# Side-chain replacements in an antibody Fv against a PIN domain-containing protein

The target is a PIN domain-containing protein: MPCVLDASAVLCLLFSEKGADMVEARLGDASISVVNYTEVLSKLVDRGLDAEEAIRDLSDLDITVLPVGQEVAEEAARLRGLSKEAGLSLGDRFCLALARGLGVPAVTTDRAWKDIAKSAGIKVELVR

The starting Fv, with heavy (HC) and light (LC) chains each numbered sequentially, is: VH: EVQLVESGGGLVQPGGSLKLSCAASGFTFSDYSVHWVRQASGKGLEWVGRIFIGPESKATAYAASMRGRLTISRDDSKNTAFLQMNSLKSDDTAMYYCVISNESAFIQWGQGTLVTVSS VL: DIVMTQSPLSLSVTPGEPASISCRSSQSLLNGNGDNQLEWYLQKPGQSPQPLIYLASNRFSGVPDRFSGSGSGTDFTLKIIRVEAEDAGTYYCMQGMFLKYTFGQGTRLEIK

A model of the two together, with the target as the first chain:
């Protein structure tokens, strides 16, 4: 079943944290917004990986990187009111907006997404 | 009984190609990530790469030195994983092991198949 | 890739005496759960490797109590309280961060 991965879910897999097996099972059927993709790469670089190596390693994981257009950006802005007090980042809102636009679940490690997803009519799967 | 049996090894000339197979039995093969590990005679172990579980089974990871030279694939309907090796060099001479893993560890190794690259 | 360095590379031990093998990684193996992505394996002559320790300190099922793993971050140790003849072989540490794996060079344990 198709899904959109949050940066936290991909990092959970990369660092072999609790829930990594649930994320692994989604490889080949998962997408990630280019915004969240950039977050994952940035975190790997912060951890000392060469950027070109990180790009190649992620390209091997069979996750479809999707561009985000004006419609997704506008939907991410519409989520600001529901998500602000939960502390969701701009990247988190892009993930949720993309998932809503595609009609598929968003996959995250962050429990705060469950409440917002219910209010916004977005399916959320928690991998932790 | 859980088994992994490698095959397809042998003598090949430099620049040649070889495809190794890993046949699995006695467990649900599609639930496990599959790795290839090699060991040259008298040397240490070297992880080559892996293919993940999941729909369509296309996600992989490779040692940096192996990317672009080797391709790992699997066919869950046949309980088989493969290692395609191209443009072989003498330093690719090694015993090649098929290994399955769960989230925490390598849990089952095959017996290995020997690849010899020699003129 | 993360580099794993073992020492010593060779060790000769009298039966009943302790043995200790060190493994150092080029970067931390600690993840957000507090787990260290470090394993130990034993390869006996003519055999494929067999697992000993996972997550730095947990013994695999069937591994004798005389084996223990310790350490965190970048420095890890495998200890054998009282070495037995069947413990002879080459010991490897292996890291598993970022979905990729690297072995140490191996430590050959010989029984006097």
């Amino acid at each position: 079943m198709p899904c959109v991965l949050d940066a936290s879910a991909v990092l959970c897999l990369l660092f072999s944290e609790k829930g990594a097996d649930m994320v692994e099972a989604r490889l080949g059927d998962a997408s990630i917004s280019v915004v969240n993709y950039t977050e994952v790469l940035s975190k790997l670089v912060d951890r000392g990986l060469d950027a070109e190596e990180a790009i190649r390693d992620l390209s091997d994981l069979d996750i479809t990187v999707l561009p985000v257009g004006q419609e997704v950006a506008e939907e991410a802005a519409r989520l600001r009111g529901l998500s602000k007090e939960a502390g969701l980042s701009l990247g988190d809102r892009f993930c949720l907006a993309l998932a809503r636009g595609l009609g598929v679940p968003a996959v995250t490690t962050d429990r705060a997404w469950k409440d917002i997803a219910k209010s916004a009519g977005i399916k959320v799967e928690l991998v932790r | 009984e859980v088994q992994l049996v490698e095959s397809g090894g042998g003598l090949v000339q430099p620049g040649g190609s070889l495809k190794l197979s890993c046949a699995a039995s006695g467990f649900t093969f599609s639930d496990y990530s599959v790795h290839w590990v090699r060991q040259a005679s008298g040397k240490g172990l070297e992880w080559v790469g892996r293919i993940f579980i999941g729909p369509e089974s296309k996600a992989t990871a490779y040692a940096a030195s192996m990317r672009g030279r080797l391709t790992i694939s699997r066919d869950d309907s046949k309980n088989t994983a493969f290692l395609q090796m191209n443009s072989l060099k003498s330093d690719d001479t090694a015993m090649y092991y098929c290994v399955i893993s769960n989230e925490s560890a390598f849990i089952q190794w095959g017996q290995g198949t020997l690849v010899t690259v020699s003129s | 890739d993360i580099v794993m360095t073992q020492s010593p590379l060779s060790l000769s031990v009298t039966p009943g005496e302790p043995a200790s093998i060190s493994c150092r990684s080029s970067q931390s193996l600690l993840n957000g759960n507090g787990d260290n992505q470090l394993e130990w394996y034993l390869q006996k002559p003519g055999q494929s490797p067999q697992p000993l320790i996972y997550l730095a300190s947990n013994r695999f099922s069937g591994v004798p109590d005389r084996f223990s793993g310790s350490g965190s971050g970048t420095d890890f140790t495998l200890k054998i309280i009282r070495v037995e003849a069947e413990d002879a072989g080459t010991y490897y540490c292996m890291q598993g961060m970022f979905l990729k794996y690297t072995f140490g060079q191996g430590t050959r344990l010989e029984i006097k």

All structures and binding outcomes described here come from computation, not from measurement.

## CDR-H2 and the light-chain loops

The first mutant is HC F52Y/P55L. In the starting template, HC F52 rests against target E24, L27 and L61, while HC P55 only grazes the target. The pair comes out behind in the prediction. The tyrosine keeps the same partners and the leucine finds no stable one, so their contacts do not explain the decline.

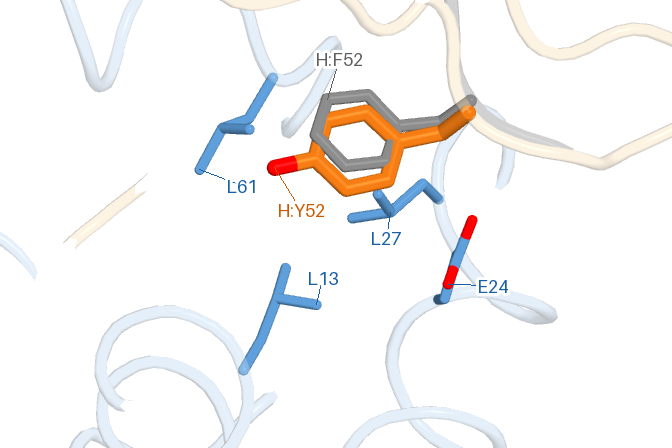
HC F52Y beside target L13, E24, L27 and L61, with the old side chain in gray, the new in orange and target residues in blue. The close-ups each come from a single predicted structure, whose polar contacts are dashed; the description keeps to bonds found in a majority of the models.

LC F98V alters a CDR-L3 residue that lies against target F15, L44 and L49 and shares a backbone hydrogen bond with L14. Predicted binding is essentially unchanged, and the template is kept. Valine loses target L44 but preserves the other contacts, which suggests that a smaller nonpolar group can suffice here.

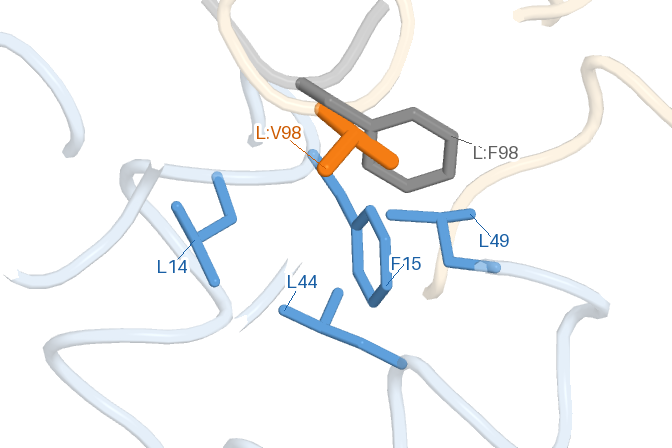
LC F98V with target L14, F15, L44 and L49.

In HC F52V/I53L with LC Q37D, the HC F52 ring is replaced along with HC I53, which touches target E24 and A25, and LC Q37, which touches target S16. The combination is predicted to impair binding severely. No reliable bound arrangement emerges, and the effect cannot be assigned to one replacement.

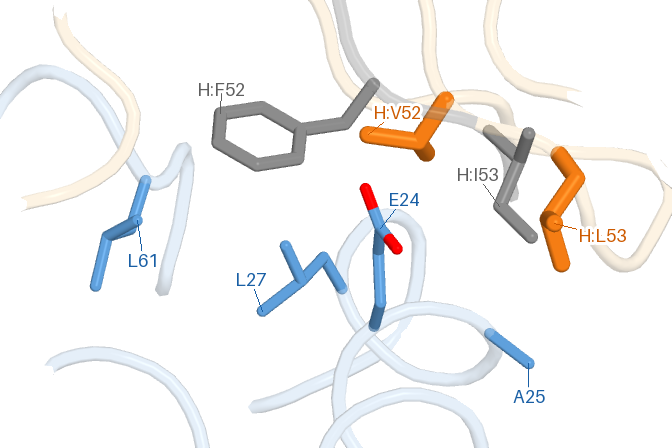
HC F52V/I53L with target E24, A25, L27 and L61.

HC F52W alone enlarges the ring that meets target E24, L27 and L61. This mutant falls far behind the template in the prediction. Tryptophan keeps those partners and reaches target L13, while LC L99 loses its own contact with that leucine. The larger ring may crowd a hydrophobic patch that both chains share.

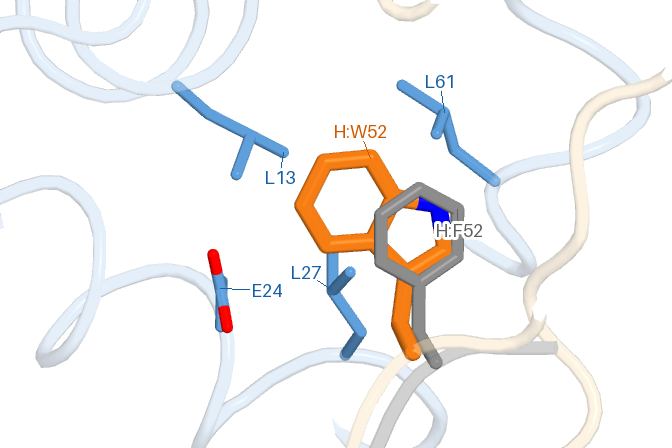
HC F52W with target L13, E24, L27 and L61.

LC L99P changes the light-chain side of that patch, where the leucine contacts target L13, L14 and L61. Predicted binding is greatly impaired, and the complex cannot be modelled with confidence. Proline offers less reach and restricts the backbone, so it plausibly distorts CDR-L3 where the loop hydrogen-bonds to target L14.

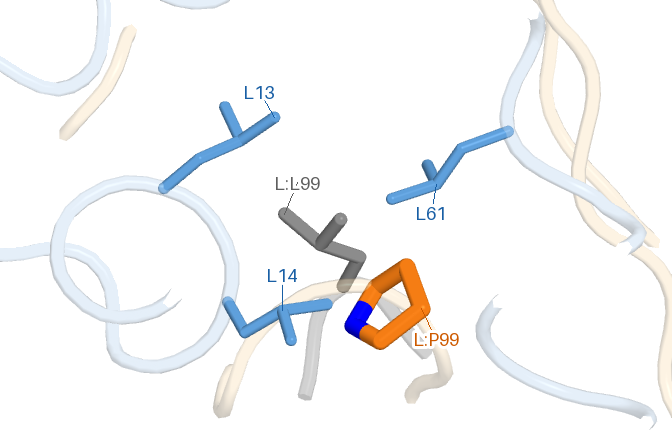
LC L99P with target L13, L14 and L61.

HC K58R exchanges a lysine that only brushes target D60 and D62. The mutant comes out about level in the prediction and is not retained. Arginine makes no lasting contact, so the nearby acidic residues apparently offer it little.

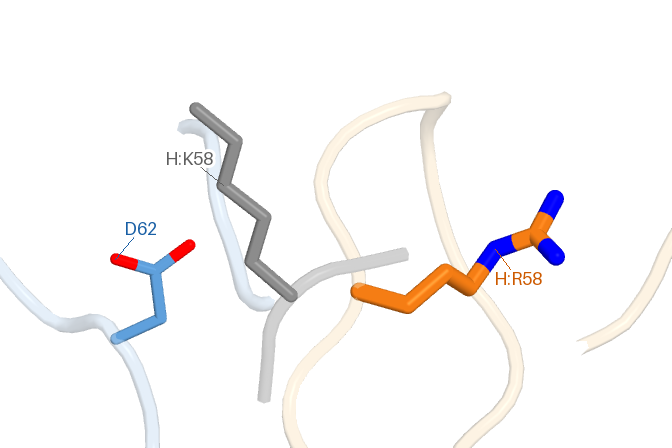
HC K58R with target D62.

LC F98Y adds a hydroxyl to the ring lying against target F15, L44 and L49. It is predicted to improve binding and becomes the template. Tyrosine retains the packing and the backbone bond to target L14 while adding a hydrogen bond to target R47, which also engages the backbone of LC L30. The gain probably comes from reaching the polar rim of the patch without giving up its nonpolar center.

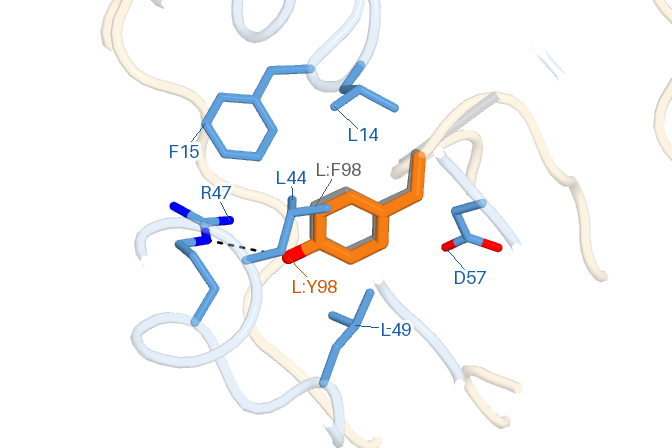
LC F98Y with target L14, F15, L44, R47, L49 and D57.

## Loops along the target segment from L13 to L27

The next mutant combines HC I53A with LC G32N/M97Y. In the template, HC I53 touches target E24 and A25, LC G32 bonds to target E17 through its backbone, and LC M97 leans on target F15. The prediction puts this mutant ahead, and all three replacements pass into the template. HC A53 releases target A25 but keeps its backbone bond to E24, LC N32 both packs against and hydrogen-bonds to target E17, and LC Y97 stays on target F15. HC F52 now reaches target L13 as well. Fuller engagement of target E17 may help, although no replacement is tested separately.

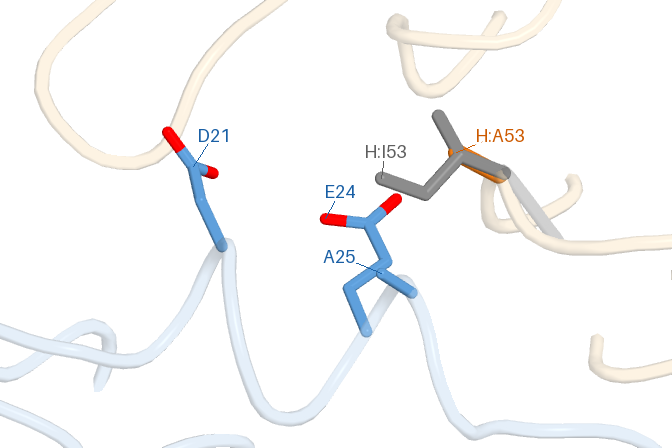
HC I53A with target D21, E24 and A25.

HC A53G/G54S/A59F alters three small residues: HC A53 on target E24, HC G54 at the margin of the interface, and HC A59 against target L27 and L61. The result is far behind in the prediction, with no dependable placement on the target. Phenylalanine may be too bulky for the alanine's site, or moving the glycine may reshape the loop.

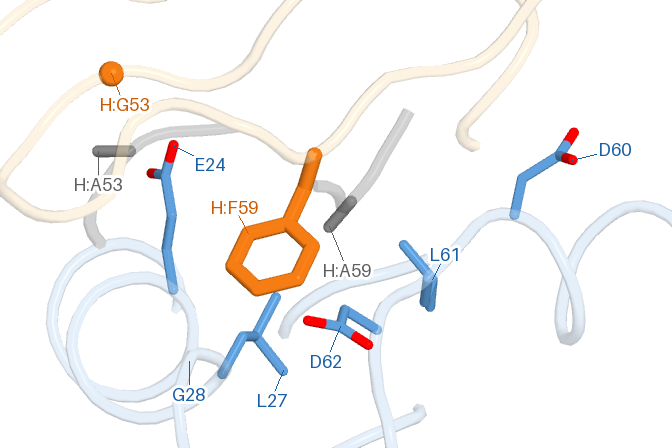
HC A53G/A59F with target E24, L27, G28, D60, L61 and D62.

LC N33D/L99I replaces an asparagine that contacts target E17 and K18 and a leucine that now contacts target L14 and D57. Predicted binding improves, making this mutant the template. Aspartate keeps the same contacts, including a hydrogen bond to the target K18 backbone. Isoleucine leaves target D57 but retains its packing and backbone bond with L14, and the LC G96 backbone gains a bond to target S16. A negative charge near target K18 or a subtly reseated CDR-L3 could account for the gain.

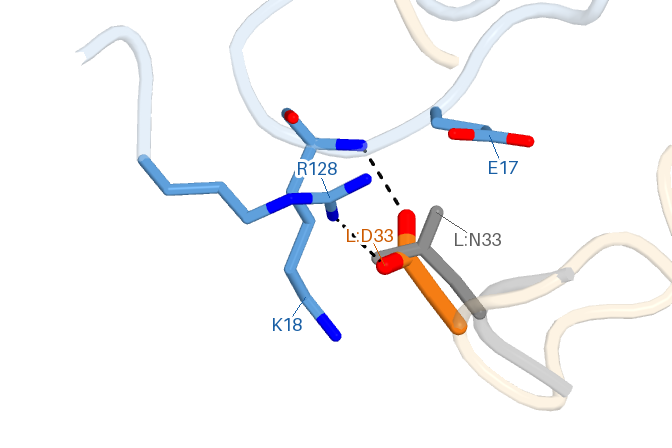
LC N33D with target E17, K18 and R128.

HC G54I with LC Q37Y adds bulk at two sites. The glycine lightly touches target E24 and A25, and the glutamine hydrogen-bonds to the target S16 backbone. Together the replacements are predicted to impair binding. Isoleucine settles against target E24 and L27, but HC F52 loses target L13 and L27, and the tyrosine touches target S16 without bonding to it. The new packing seems to come at the expense of more useful interactions.

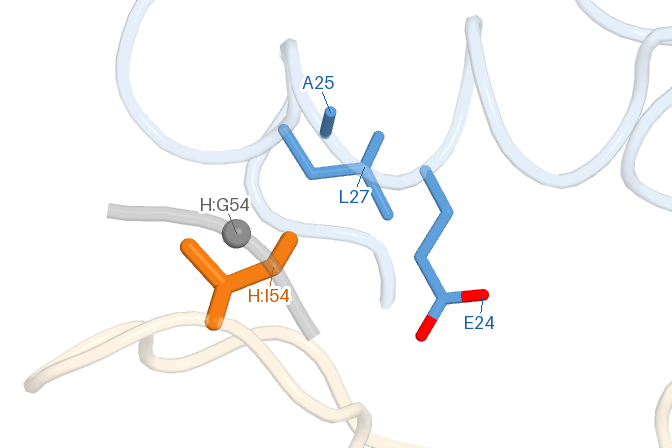
HC G54I with target E24, A25 and L27.

HC K58I with LC N31R changes the lysine bordering target D60 and D62 and an asparagine that touches target E17 and bonds to the S16 backbone. This mutant comes out behind in the prediction. Isoleucine meets target D62 and arginine keeps the bond to target S16, but LC Q37 loses its own bond there and LC D33 leaves target E17. The long arginine may unsettle its CDR-L1 neighbors, though either replacement could be responsible.

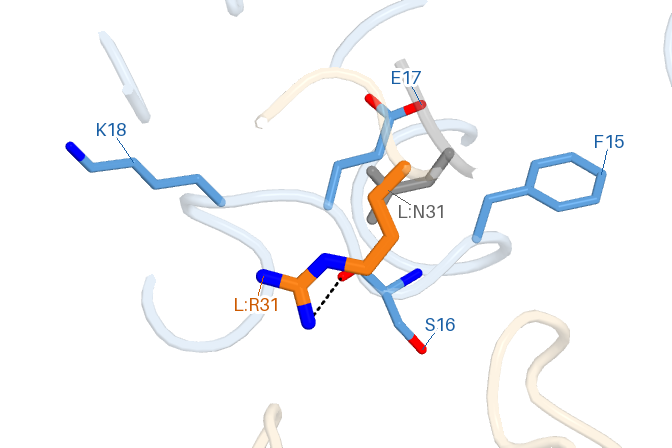
LC N31R with target F15, S16, E17 and K18.

HC F52Y is next paired with LC D33E/Y97M. In the template, HC F52 sits among target L13, E24, L27 and L61, LC D33 contacts target E17 and K18, and LC Y97 touches target F15 and hydrogen-bonds to R47. A large loss of binding is predicted. HC Y52 and LC E33 keep their partners, but methionine scarcely reaches the target, and LC N31 and Q37 lose their bonds to target S16. These losses may explain the result, perhaps compounded by a hydroxyl placed among leucines.

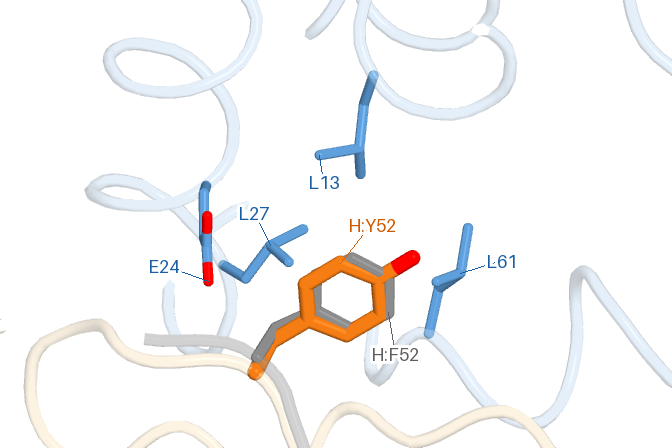
HC F52Y with target L13, E24, L27 and L61.

HC F52R/E103V replaces the same phenylalanine together with a CDR-H3 glutamate that lies against the like-charged target D21. The prediction places it far behind the template. Arginine forms a salt bridge with target E24 but abandons the leucines, HC A53 loses its bond to target E24, and valine makes no stable contact. Better charge pairing apparently cannot repay the lost packing.

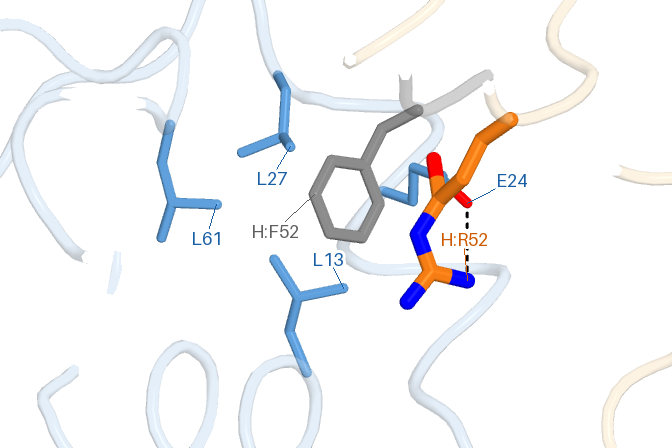
HC F52R with target L13, E24, L27 and L61.

## The interface as a whole

The best design carries HC I53A and LC G32N/N33D/M97Y/F98Y/L99I, has a confidently modelled interface, and comes out far ahead of the starting Fv in the prediction: VH: EVQLVESGGGLVQPGGSLKLSCAASGFTFSDYSVHWVRQASGKGLEWVGRIFAGPESKATAYAASMRGRLTISRDDSKNTAFLQMNSLKSDDTAMYYCVISNESAFIQWGQGTLVTVSS VL: DIVMTQSPLSLSVTPGEPASISCRSSQSLLNNDGDNQLEWYLQKPGQSPQPLIYLASNRFSGVPDRFSGSGSGTDFTLKIIRVEAEDAGTYYCMQGYYIKYTFGQGTRLEIK

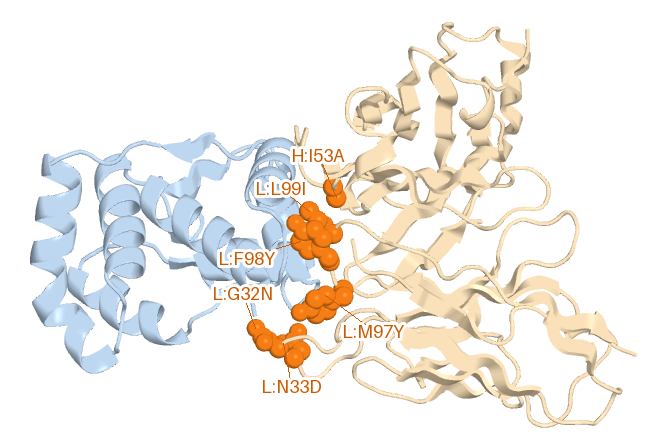
The final complex, with the target in pale blue, the binder in pale orange and side chains that differ from the start as orange spheres.

On the light chain, the predictions favor tyrosines at LC 97 and 98 against target F15, the latter also covering L14, L44 and L49. In the final model they hydrogen-bond to target R47 and D57, respectively, although only LC F98Y shows a predicted benefit in isolation. Beside them, an aliphatic residue at LC 99 holds target L14, and LC K100 forms salt bridges with target E53 and D57. Modestly sized polar side chains at LC 31, 32, 33 and 37 suit target S16 through K18.

On the heavy chain, the predictions favor phenylalanine at HC 52 against target L13, L27 and L61, with small residues at HC 53, 54 and 59 and a backbone bond to target E24. Framework residues HC T60 and R67 hold target D60. The predictions disfavor proline at LC 99, every tested mutant that replaces HC F52 and, less certainly, added bulk at HC 54 and 59 or LC 31 and 37.